The starting design is an antibody Fv set against the JmjC domain of the bifunctional lysine-specific demethylase and histidyl-hydroxylase NO66 from Drosophila willistoni. Its heavy chain lies along a strand of the target, while its light chain covers the neighboring strands and loops. Every structure and binding outcome here is a computational prediction, not a measurement.

Target sequence: CSIRILNPSTYLPGLRTMCSLMQEFFHCLVGANVYLTPPNSQGFAPHFDDIEAFVLQVEGRKRWRLYMPLQPSDVLARESSGNYTPDQLGEPIFDEVLKPGDVLYFPRGTVHQAITEKKHHSLHITLSVYQQQAYANLLEKLMPMV

Starting design: VH: QVQLQESGPGLVKPSETLSLTCTVSGFSISIYAWHWVRQAPGKGLEWLGVIINGREPEYNTPFTSRLTISVDTSKNQFSLKLSSVTAADTAVYYCARGLTSYATHWGQGTLVTVSS VL: EIVLTQSPDFQSVTPKEKVTITCRASQSIYEDLHWYQQKPDQSPKLLIKHADELASGIPSRFSGSGSGTDFTLTINSLEAEDAATYYCQQSDSRQLTFGQGTKLEIK

Co-folded model of the target and the binder:
Amino acid sequence: CSIRILNPSTYLPGLRTMCSLMQEFFHCLVGANVYLTPPNSQGFAPHFDDIEAFVLQVEGRKRWRLYMPLQPSDVLARESSGNYTPDQLGEPIFDEVLKPGDVLYFPRGTVHQAITEKKHHSLHITLSVYQQQAYANLLEKLMPMV
Amino acid sequence: QVQLQESGPGLVKPSETLSLTCTVSGFSISIYAWHWVRQAPGKGLEWLGVIINGREPEYNTPFTSRLTISVDTSKNQFSLKLSSVTAADTAVYYCARGLTSYATHWGQGTLVTVSS
Amino acid sequence: EIVLTQSPDFQSVTPKEKVTITCRASQSIYEDLHWYQQKPDQSPKLLIKHADELASGIPSRFSGSGSGTDFTLTINSLEAEDAATYYCQQSDSRQLTFGQGTKLEIK
């Protein structure tokens, strides 16, 4: 299980500044959560969310797996999913360990799961970007560049 | 079903450029990571490099001055060019699909012999 | 560069026995170690990913373990079709490297 700290930007000026800058860039609300996951643990069950996510690995290590949306309607989903079981998931499109300084981005509707290694904890910040059709159009223009 | 097929000349003269193409069918080359791995006769596997469409390839360090890996999305192919070859470059060359960390689907391999 | 050293280089084994192959890394690679099987005149085939996760379609007689620098591939109740060369491969570095291989033959 992971420990989640809600609204950390209230207490961390640097994070508040980053969220404010992202809000100006994306012209939408940006929130932040801090996740602390003990070793040998799954932080959360596989699922997708209705918000864009930027995962900032700060301390320790965490293995992330991403999967294609299971249905066409899940692409850029407007509502979060429930939890998936391993049997519902196909082959991952991303299966990497994030290390301090790494950033992982995935759009809403991307099924994701993360787990800590046997001997290493993880601390990461997730920046949540709430967006509408305008963000989807911007993402389409940015995908070829990265 | 995803299939990978290596193609190119089986014989290359020393000092020339070895050029191979991997044709991918059953899946778009725009997703996943695409590897080249070789195996000299009677020897082990040697990773050469990997490419993800739209990103710079990652090369095994000893090969950085001689190796080019590229993607052609219009043909659903990725390729290998190894310049200034010698007899030491004689090997079976495999293309493979996977993630940056490991390969899940492999081509059949093609023997390239460097000889005069 | 991360060097992977496998032991043994070669092993002749009797069917239905338990077989253990080791892979030692020159520095900690955490759990970023994968195993492949290559039968004679065939392409490599992924067996184990991230030290202990069985790849899709691989029989349960195969298992992996280890972390840090010492890793083990185990075949419980060896079958004749398992005669092959086995390679470990690390991905902790972006410079992927393979072990030298361990060849298994049937007695």
């Amino acid at each position: 299980c992971s420990i989640r700290i809600l609204n950390p930007s209230t207490y961390l000026p640097g994070l508040r500044t980053m969220c404010s800058l992202m809000q100006e860039f994306f012209h939408c609300l940006v929130g932040a959560n801090v996740y602390l996951t003990p070793p040998n643990s799954q932080g959360f069950a596989p699922h997708f969310d209705d918000i864009e996510a930027f995962v900032l690995q700060v301390e320790g290590r965490k293995r992330w797996r991403l999967y294609m949306p299971l249905q066409p309607s899940d692409v850029l989903a407007r509502e979060s999913s429930g939890n998936y079981t391993p049997d519902q998931l196909g082959e991952p499109i991303f299966d990497e360990v994030l290390k301090p300084g790494d950033v992982l981005y995935f759009p809403r509707g991307t099924v994701h799961q993360a787990i800590t290694e046997k001997k290493h904890h993880s601390l990461h910040i997730t920046l949540s970007v709430y967006q509408q059709q305008a963000y989807a159009n911007l993402l389409e223009k940015l995908m070829p560049m990265v | 079903q995803v299939q990978l097929q290596e193609s190119g000349p089986g014989l290359v003269k020393p000092s020339e450029t070895l050029s191979l193409t991997c044709t991918v069918s059953g899946f778009s080359i725009s997703i996943y990571a695409w590897h080249w791995v070789r195996q000299a006769p009677g020897k082990g596997l040697e990773w050469l490099g990997v490419i993800i469409n739209g990103r710079e390839p990652e090369y095994n360090t000893p090969f950085t001055s001689r190796l080019t890996i590229s993607v052609d999305t219009s043909k659903n192919q990725f390729s290998l060019k190894l310049s200034s070859v010698t007899a030491a470059d004689t090997a079976v060359y495999y293309c493979a699909r996977g993630l940056t960390s490991y390969a899940t689907h492999w081509g059949q391999g093609t023997l390239v012999t460097v000889s005069s | 560069e991360i060097v992977l050293t496998q032991s043994p280089d070669f092993q002749s084994v009797t069917p239905k026995e338990k077989v253990t192959i080791t892979c030692r890394a020159s520095q900690s690679i955490y759990e970023d170690l994968h195993w492949y099987q290559q039968k004679p005149d065939q392409s490599p085939k992924l067996l184990i990913k991230h030290a202990d996760e069985l790849a899709s379609g691989i029989p349960s007689r195969f298992s992996g373990s280890g972390s840090g620098t010492d890793f083990t591939l185990t075949i419980n109740s060896l079958e004749a079709e398992d005669a092959a060369t086995y390679y470990c491969q690390q991905s902790d570095s972006r410079q992927l490297t393979f072990g030298q291989g361990t060849k298994l033959e049937i007695k």

Binder residues carry H: for the heavy chain or L: for the light chain, and target residues have no prefix. Numbering is sequential along each chain.

CDR-H3 runs beside Ile93, Phe94, Asp95 and Glu96. The light chain faces a largely basic surface, where its acidic side chains form salt bridges with Arg61, Arg63, Arg65, Lys99 and Lys118.

## Candidate 1: H:Leu99

In CDR-H3, H:Leu99 rests against Ile93, Phe94 and Asp95. What follows from changing H:Leu99 to Gln?

Predicted binding is greatly improved, and this candidate becomes the running best. The glutamine still touches Phe94 and Asp95 and adds a hydrogen bond to the Asp95 backbone, while H:Ile31 picks up Ile93. An amide probably suits this strand because it can both pack and bond to exposed backbone.

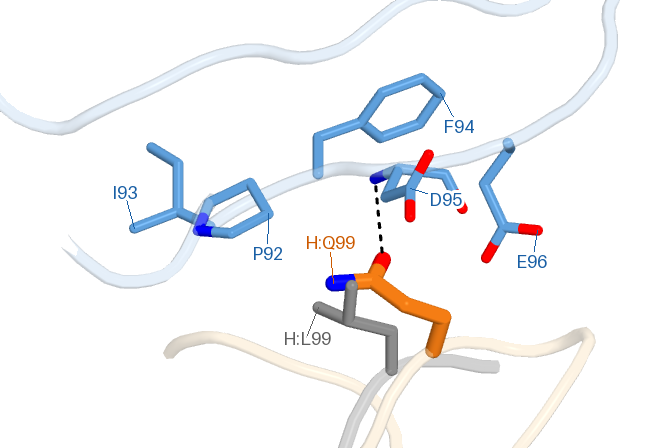
H:Leu99 to Gln beside Pro92 through Glu96, with the old side chain gray, the new one orange and target residues blue. In every panel, a dashed line is a polar contact in that particular model; some don't hold up in repeat predictions, and the text doesn't count them.

## Candidate 2: H:Thr100 and L:Asp92

H:Thr100 hydrogen-bonds to Glu96 through both side chain and backbone, and L:Asp92 in CDR-L3 pairs with Arg61 and Lys99. How do H:Thr100 to Gln and L:Asp92 to Glu fare together?

Predicted affinity increases slightly, so both are carried forward. H:Gln100 keeps only the backbone bond, and L:Glu92 holds Lys99 but loses the Arg61 bridge. New backbone hydrogen bonds link H:Gln99 to Pro92 and H:Ser101 to Glu96. CDR-H3 may sit better, though neither substitution can be credited alone.

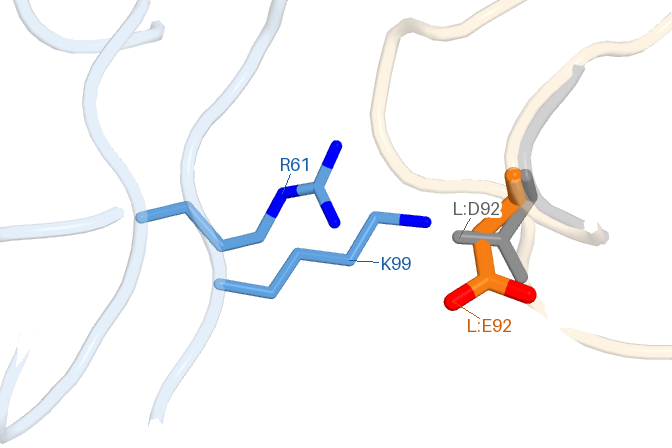
L:Asp92 to Glu, with Arg61 and Lys99.

## Candidate 3: H:Ile31

H:Ile31 in CDR-H1 leans on Ile93. Does changing H:Ile31 to Arg matter?

Predicted binding is essentially unchanged, and the running best stands. The arginine lies against Met68 instead, perhaps trading one modest contact for another.

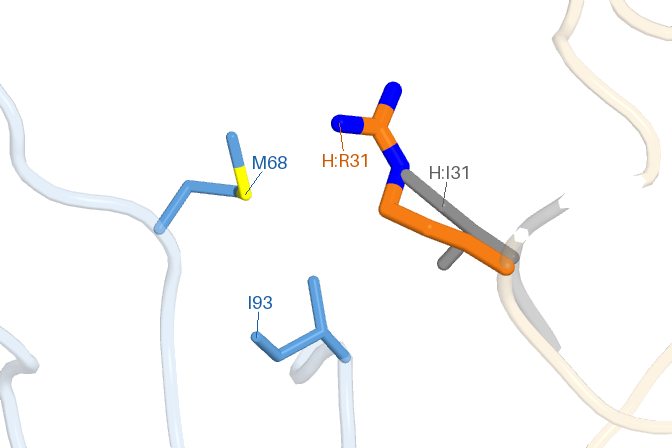
H:Ile31 to Arg, with Met68 and Ile93.

## Candidate 4: L:Glu31 and L:Ser91

L:Glu31 in CDR-L1 touches Lys118 and bonds to its backbone, but also sits against the like-charged Glu117. L:Ser91 grazes Lys99. What comes of L:Glu31 to Asn with L:Ser91 to Tyr?

The result is a poorer predicted binder and is set aside. The asparagine retains only Glu117, the tyrosine hardly reaches Lys99, and L:Asp52 loses its salt bridge to Lys118. Releasing Lys118 may outweigh any relief from repulsion, although the tyrosine could also contribute.

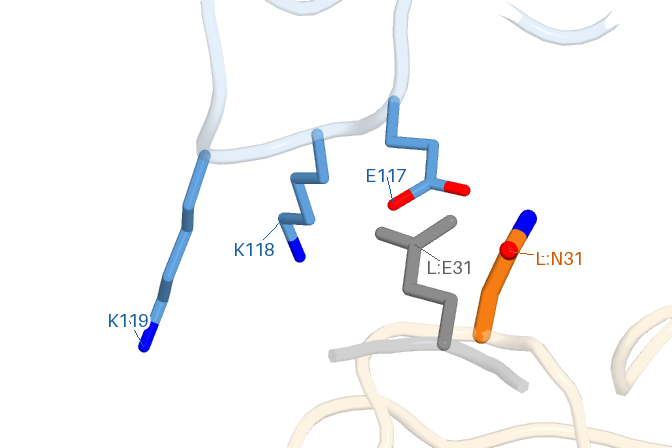
L:Glu31 to Asn, with Glu117, Lys118 and Lys119.

## Candidate 5: H:Tyr32 and L:Tyr30

H:Tyr32 contacts Glu91 and Ile93 and bonds to the Pro92 backbone, while L:Tyr30 lies against Arg61 and His120. What is the effect of H:Tyr32 to Asn plus L:Tyr30 to Glu?

Predicted affinity decreases, so both tyrosines stay. H:Asn32 bonds to the Ile93 backbone but gives up the ring's packing. L:Glu30 keeps both neighbors and hydrogen-bonds to His120, yet brings negative charge near Glu117. Lost packing or added repulsion could be responsible, as could the loss of a salt bridge between H:Arg97 and Glu91.

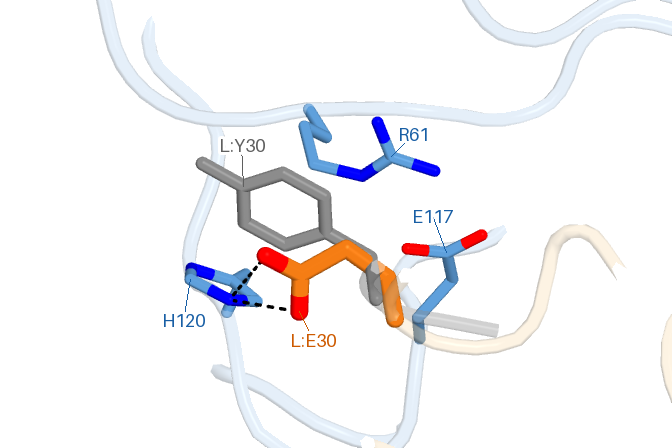
L:Tyr30 to Glu, with Arg61, Glu117 and His120.

## Candidate 6: L:Glu53

In CDR-L2, L:Glu53 forms salt bridges with Arg63 and Arg65. How does the interface respond to L:Glu53 to Trp?

Predicted binding is slightly reduced, and the glutamate is retained. Tryptophan only brushes the arginines, and L:Glu31 loses contacts with Glu117 and Lys118. This basic patch seems to prefer an opposite charge to a large ring.

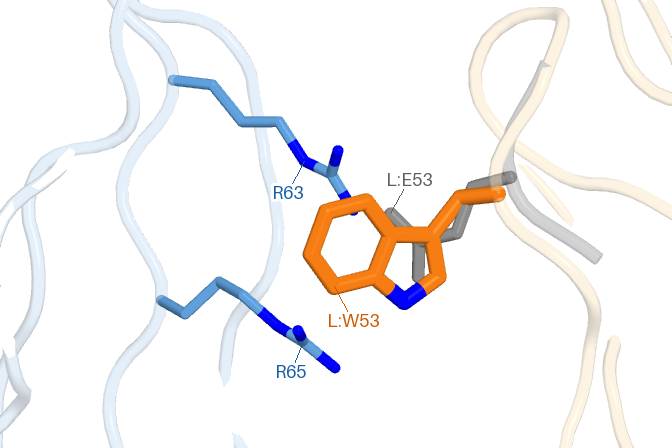
L:Glu53 to Trp, with Arg63 and Arg65.

## Candidate 7: H:Gln99 and H:Thr104

H:Gln99 bonds to the backbones of Pro92 and Asp95 and contacts Phe94, whereas H:Thr104 scarcely meets Glu91. What happens with H:Gln99 to Asn and H:Thr104 to Asn?

The pair is computed to be unfavorable and is dropped. H:Asn104 hydrogen-bonds to Glu91. H:Asn99 keeps the Asp95 bond and touches Glu96, but loses Pro92 and Phe94. The shorter amide may be unable to span this stretch, though its effect is not isolated.

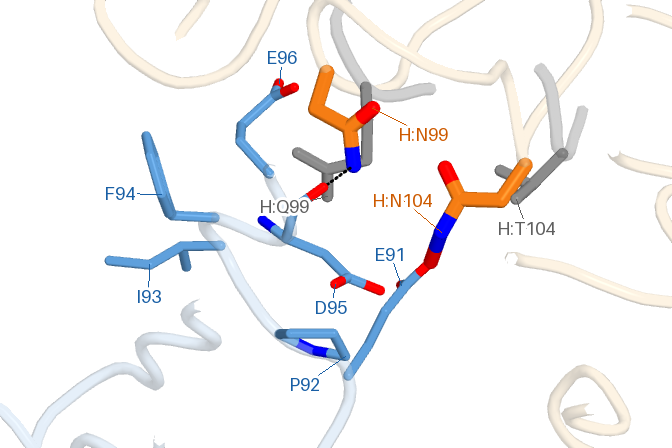
H:Gln99 to Asn and H:Thr104 to Asn, beside Glu91 through Glu96.

## Candidate 8: H:Gln100

H:Gln100 holds Glu96 through a backbone hydrogen bond. What does H:Gln100 to Tyr do?

Predicted affinity stays about level, so the glutamine remains. Tyrosine makes the same backbone bond, which suggests that the side chain contributes little here.

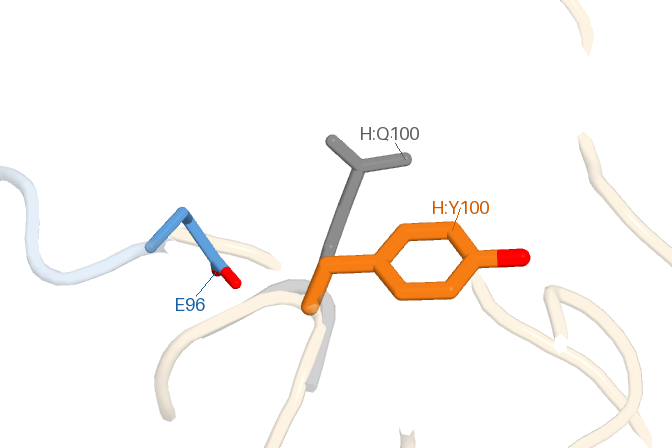
H:Gln100 to Tyr, with Glu96.

## Candidate 9: L:Asp32

L:Asp32 in CDR-L1 pairs with Arg61 but lies close to the acidic Glu117. Where does L:Asp32 to His leave that balance?

The substitution is computed to be roughly neutral and is not kept. Histidine hydrogen-bonds to Arg61 and Glu117 and rests on Val97, while L:Glu92 bridges to Arg61. These gains may simply offset the lost salt bridge.

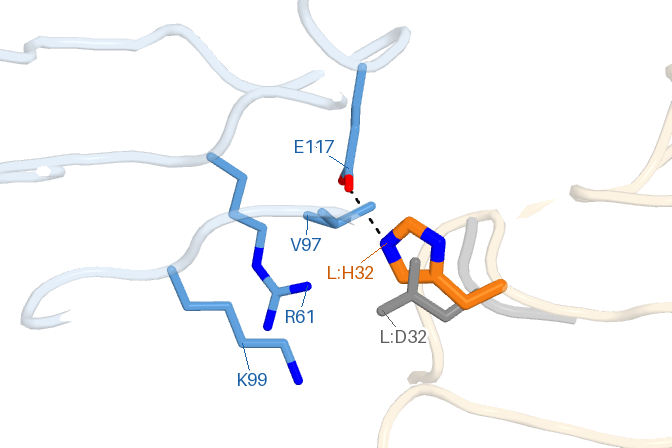
L:Asp32 to His, with Arg61, Val97 and Glu117.

## Candidate 10: H:Gln100 and L:His50

L:His50 in CDR-L2 sits against Arg63, and H:Gln100 has its backbone bond to Glu96. What results from H:Gln100 to Ala with L:His50 to Glu?

Predicted binding is about the same, leaving the running best in place. Alanine preserves the backbone bond, again suggesting a tolerant position. The glutamate touches Arg63 without forming a salt bridge, which may be why the added charge brings no evident benefit.

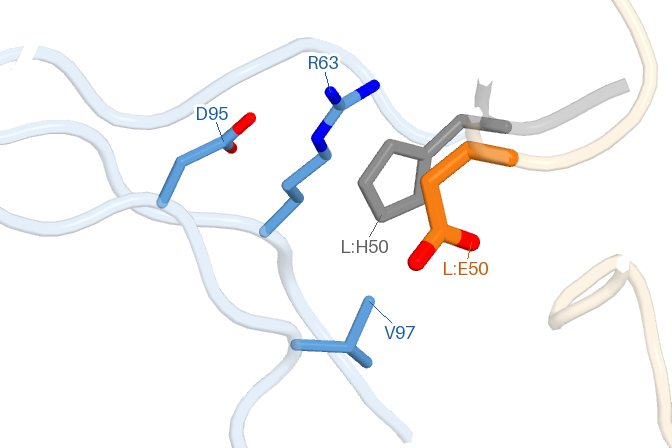
L:His50 to Glu, with Arg63, Asp95 and Val97.

## Candidate 11: H:Asn53 and L:Asp32

H:Asn53 in CDR-H2 has no lasting contact with the target, and L:Asp32 still pairs with Arg61 near Glu117. How does H:Asn53 to Arg combine with L:Asp32 to Ser?

This candidate is expected to be a stronger binder and becomes the running best. H:Arg53 finds no stable partner, and the serine only skims Arg61 and Val97. Elsewhere, L:Glu31 bridges to Lys118, L:Glu92 bridges to Arg61, and H:Thr104 bonds to Glu91. A small neutral residue may let its neighbors settle. However, each of these contacts also appears in candidates that bring no gain, so the cause and the responsible substitution remain uncertain.

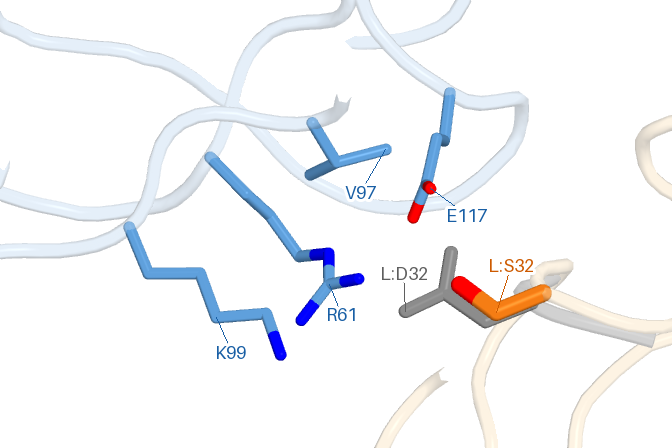
L:Asp32 to Ser, with Arg61, Val97 and Glu117.

## Candidate 12: L:Ser91

L:Ser91 in CDR-L3 now makes no consistent target contact. Does L:Ser91 to Lys alter the picture?

Predicted affinity hardly moves, and the serine stays. The lysine also finds no partner, so its charge probably sits too far from the target to matter.

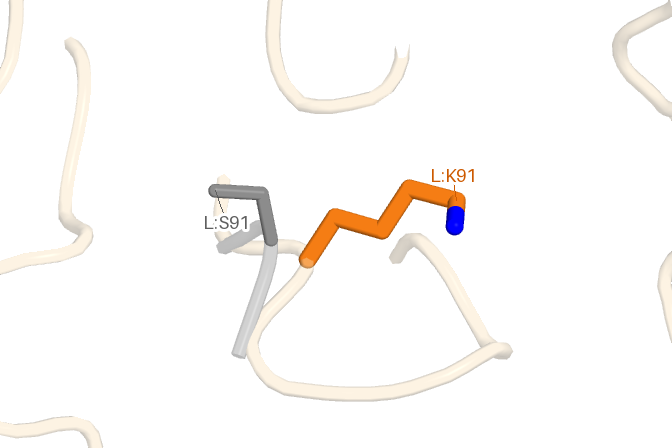
L:Ser91 to Lys, with no target residue near enough to draw.

## Candidate 13: H:Tyr32

H:Tyr32 in CDR-H1 lies against Glu91 and Ile93. How does H:Tyr32 to Lys compare?

It is an about equally good predicted binder, so the running best keeps its tyrosine. Lysine forms a salt bridge with Glu91, bonds to the Pro92 backbone and still touches Ile93, although H:Ile31 loses that residue. A long, charged side chain apparently can stand in for the ring.

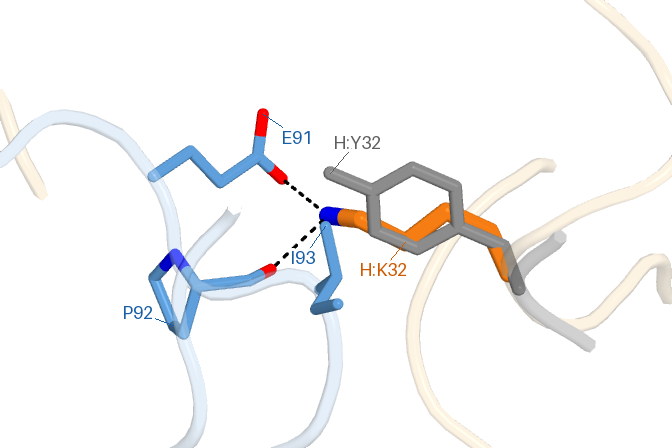
H:Tyr32 to Lys, with Glu91, Pro92 and Ile93.

## Candidate 14: H:Tyr102

In CDR-H3, H:Tyr102 rests on Asp95 and hydrogen-bonds to it. What does this acidic stretch make of H:Tyr102 to Arg?

Predicted binding is reduced, and the substitution is discarded. Arginine still touches Asp95, bonds to its backbone and pairs with Glu96. Meanwhile, H:Tyr32 and H:Arg97 lose their hold on Glu91, and H:Gln99 leaves Phe94. The new salt bridge seems to come at the expense of the surrounding fit.

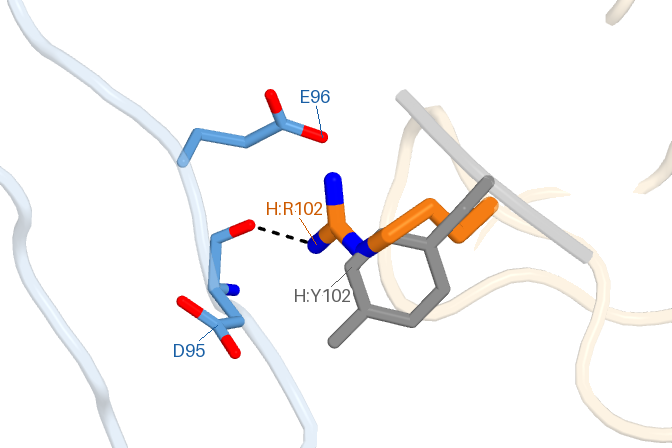
H:Tyr102 to Arg, with Asp95 and Glu96.

## Candidate 15: L:Tyr30 and L:Ser32

L:Tyr30 covers Arg61 and His120, while L:Ser32 lightly meets Arg61 and Val97. What follows from L:Tyr30 to Glu with L:Ser32 to Leu?

The design is expected to be a weaker binder, and neither substitution is adopted. Leucine settles against Val97, but the glutamate exchanges the ring's packing for a hydrogen bond to His120. L:Glu31 and L:Asp52 also lose their salt bridges to Lys118. Both candidates containing L:Glu30 lose ground, hinting that tyrosine suits this site, though each carries a second substitution.

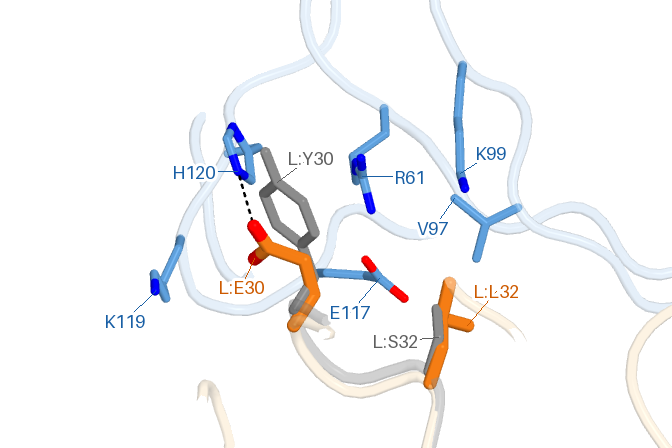
L:Tyr30 to Glu and L:Ser32 to Leu, with Arg61, Val97, Glu117 and His120.

## The overall best and what the target favors

Candidate 11 is the best overall: VH: QVQLQESGPGLVKPSETLSLTCTVSGFSISIYAWHWVRQAPGKGLEWLGVIIRGREPEYNTPFTSRLTISVDTSKNQFSLKLSSVTAADTAVYYCARGQQSYATHWGQGTLVTVSS VL: EIVLTQSPDFQSVTPKEKVTITCRASQSIYESLHWYQQKPDQSPKLLIKHADELASGIPSRFSGSGSGTDFTLTINSLEAEDAATYYCQQSESRQLTFGQGTKLEIK

It carries H:Asn53 to Arg, H:Leu99 to Gln, H:Thr100 to Gln, L:Asp32 to Ser and L:Asp92 to Glu. It is a far better predicted binder than the start, and its modelled interface is moderately confident.

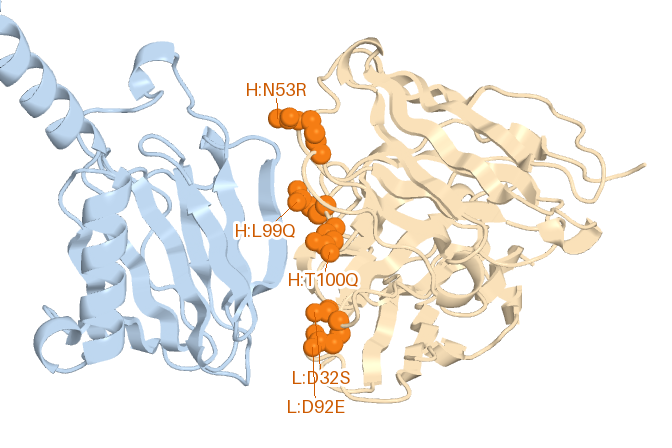
The whole final complex, with the target pale blue, the binder pale orange and side chains that differ from the start as orange spheres.

Along Glu91 to Glu96, the predictions favor a heavy chain that combines packing with hydrogen bonds to the target backbone. The clearest preference is H:Gln99, a long amide that does both. H:Tyr102 is preferred to arginine against Asp95, while H:Arg97 and H:Ser101 supply polar partners for Glu91 and Glu96. Either tyrosine or lysine at H:32 can span Glu91 and Ile93, and H:100 accepts small or large side chains.

On the light chain, the predictions favor acids facing the basic surface: L:Glu53 at Arg63 and Arg65, L:Glu92 at Arg61 and Lys99, and L:Glu31 and L:Asp52 at Lys118. Paired substitutions more tentatively support tyrosine at L:30 and a small neutral residue at L:32, the latter alongside H:Arg53.

The predictions argue against shortening H:Gln99, loosening the hold on Lys118, placing another acid near Glu117, or adding a salt bridge that disturbs the contacts around it.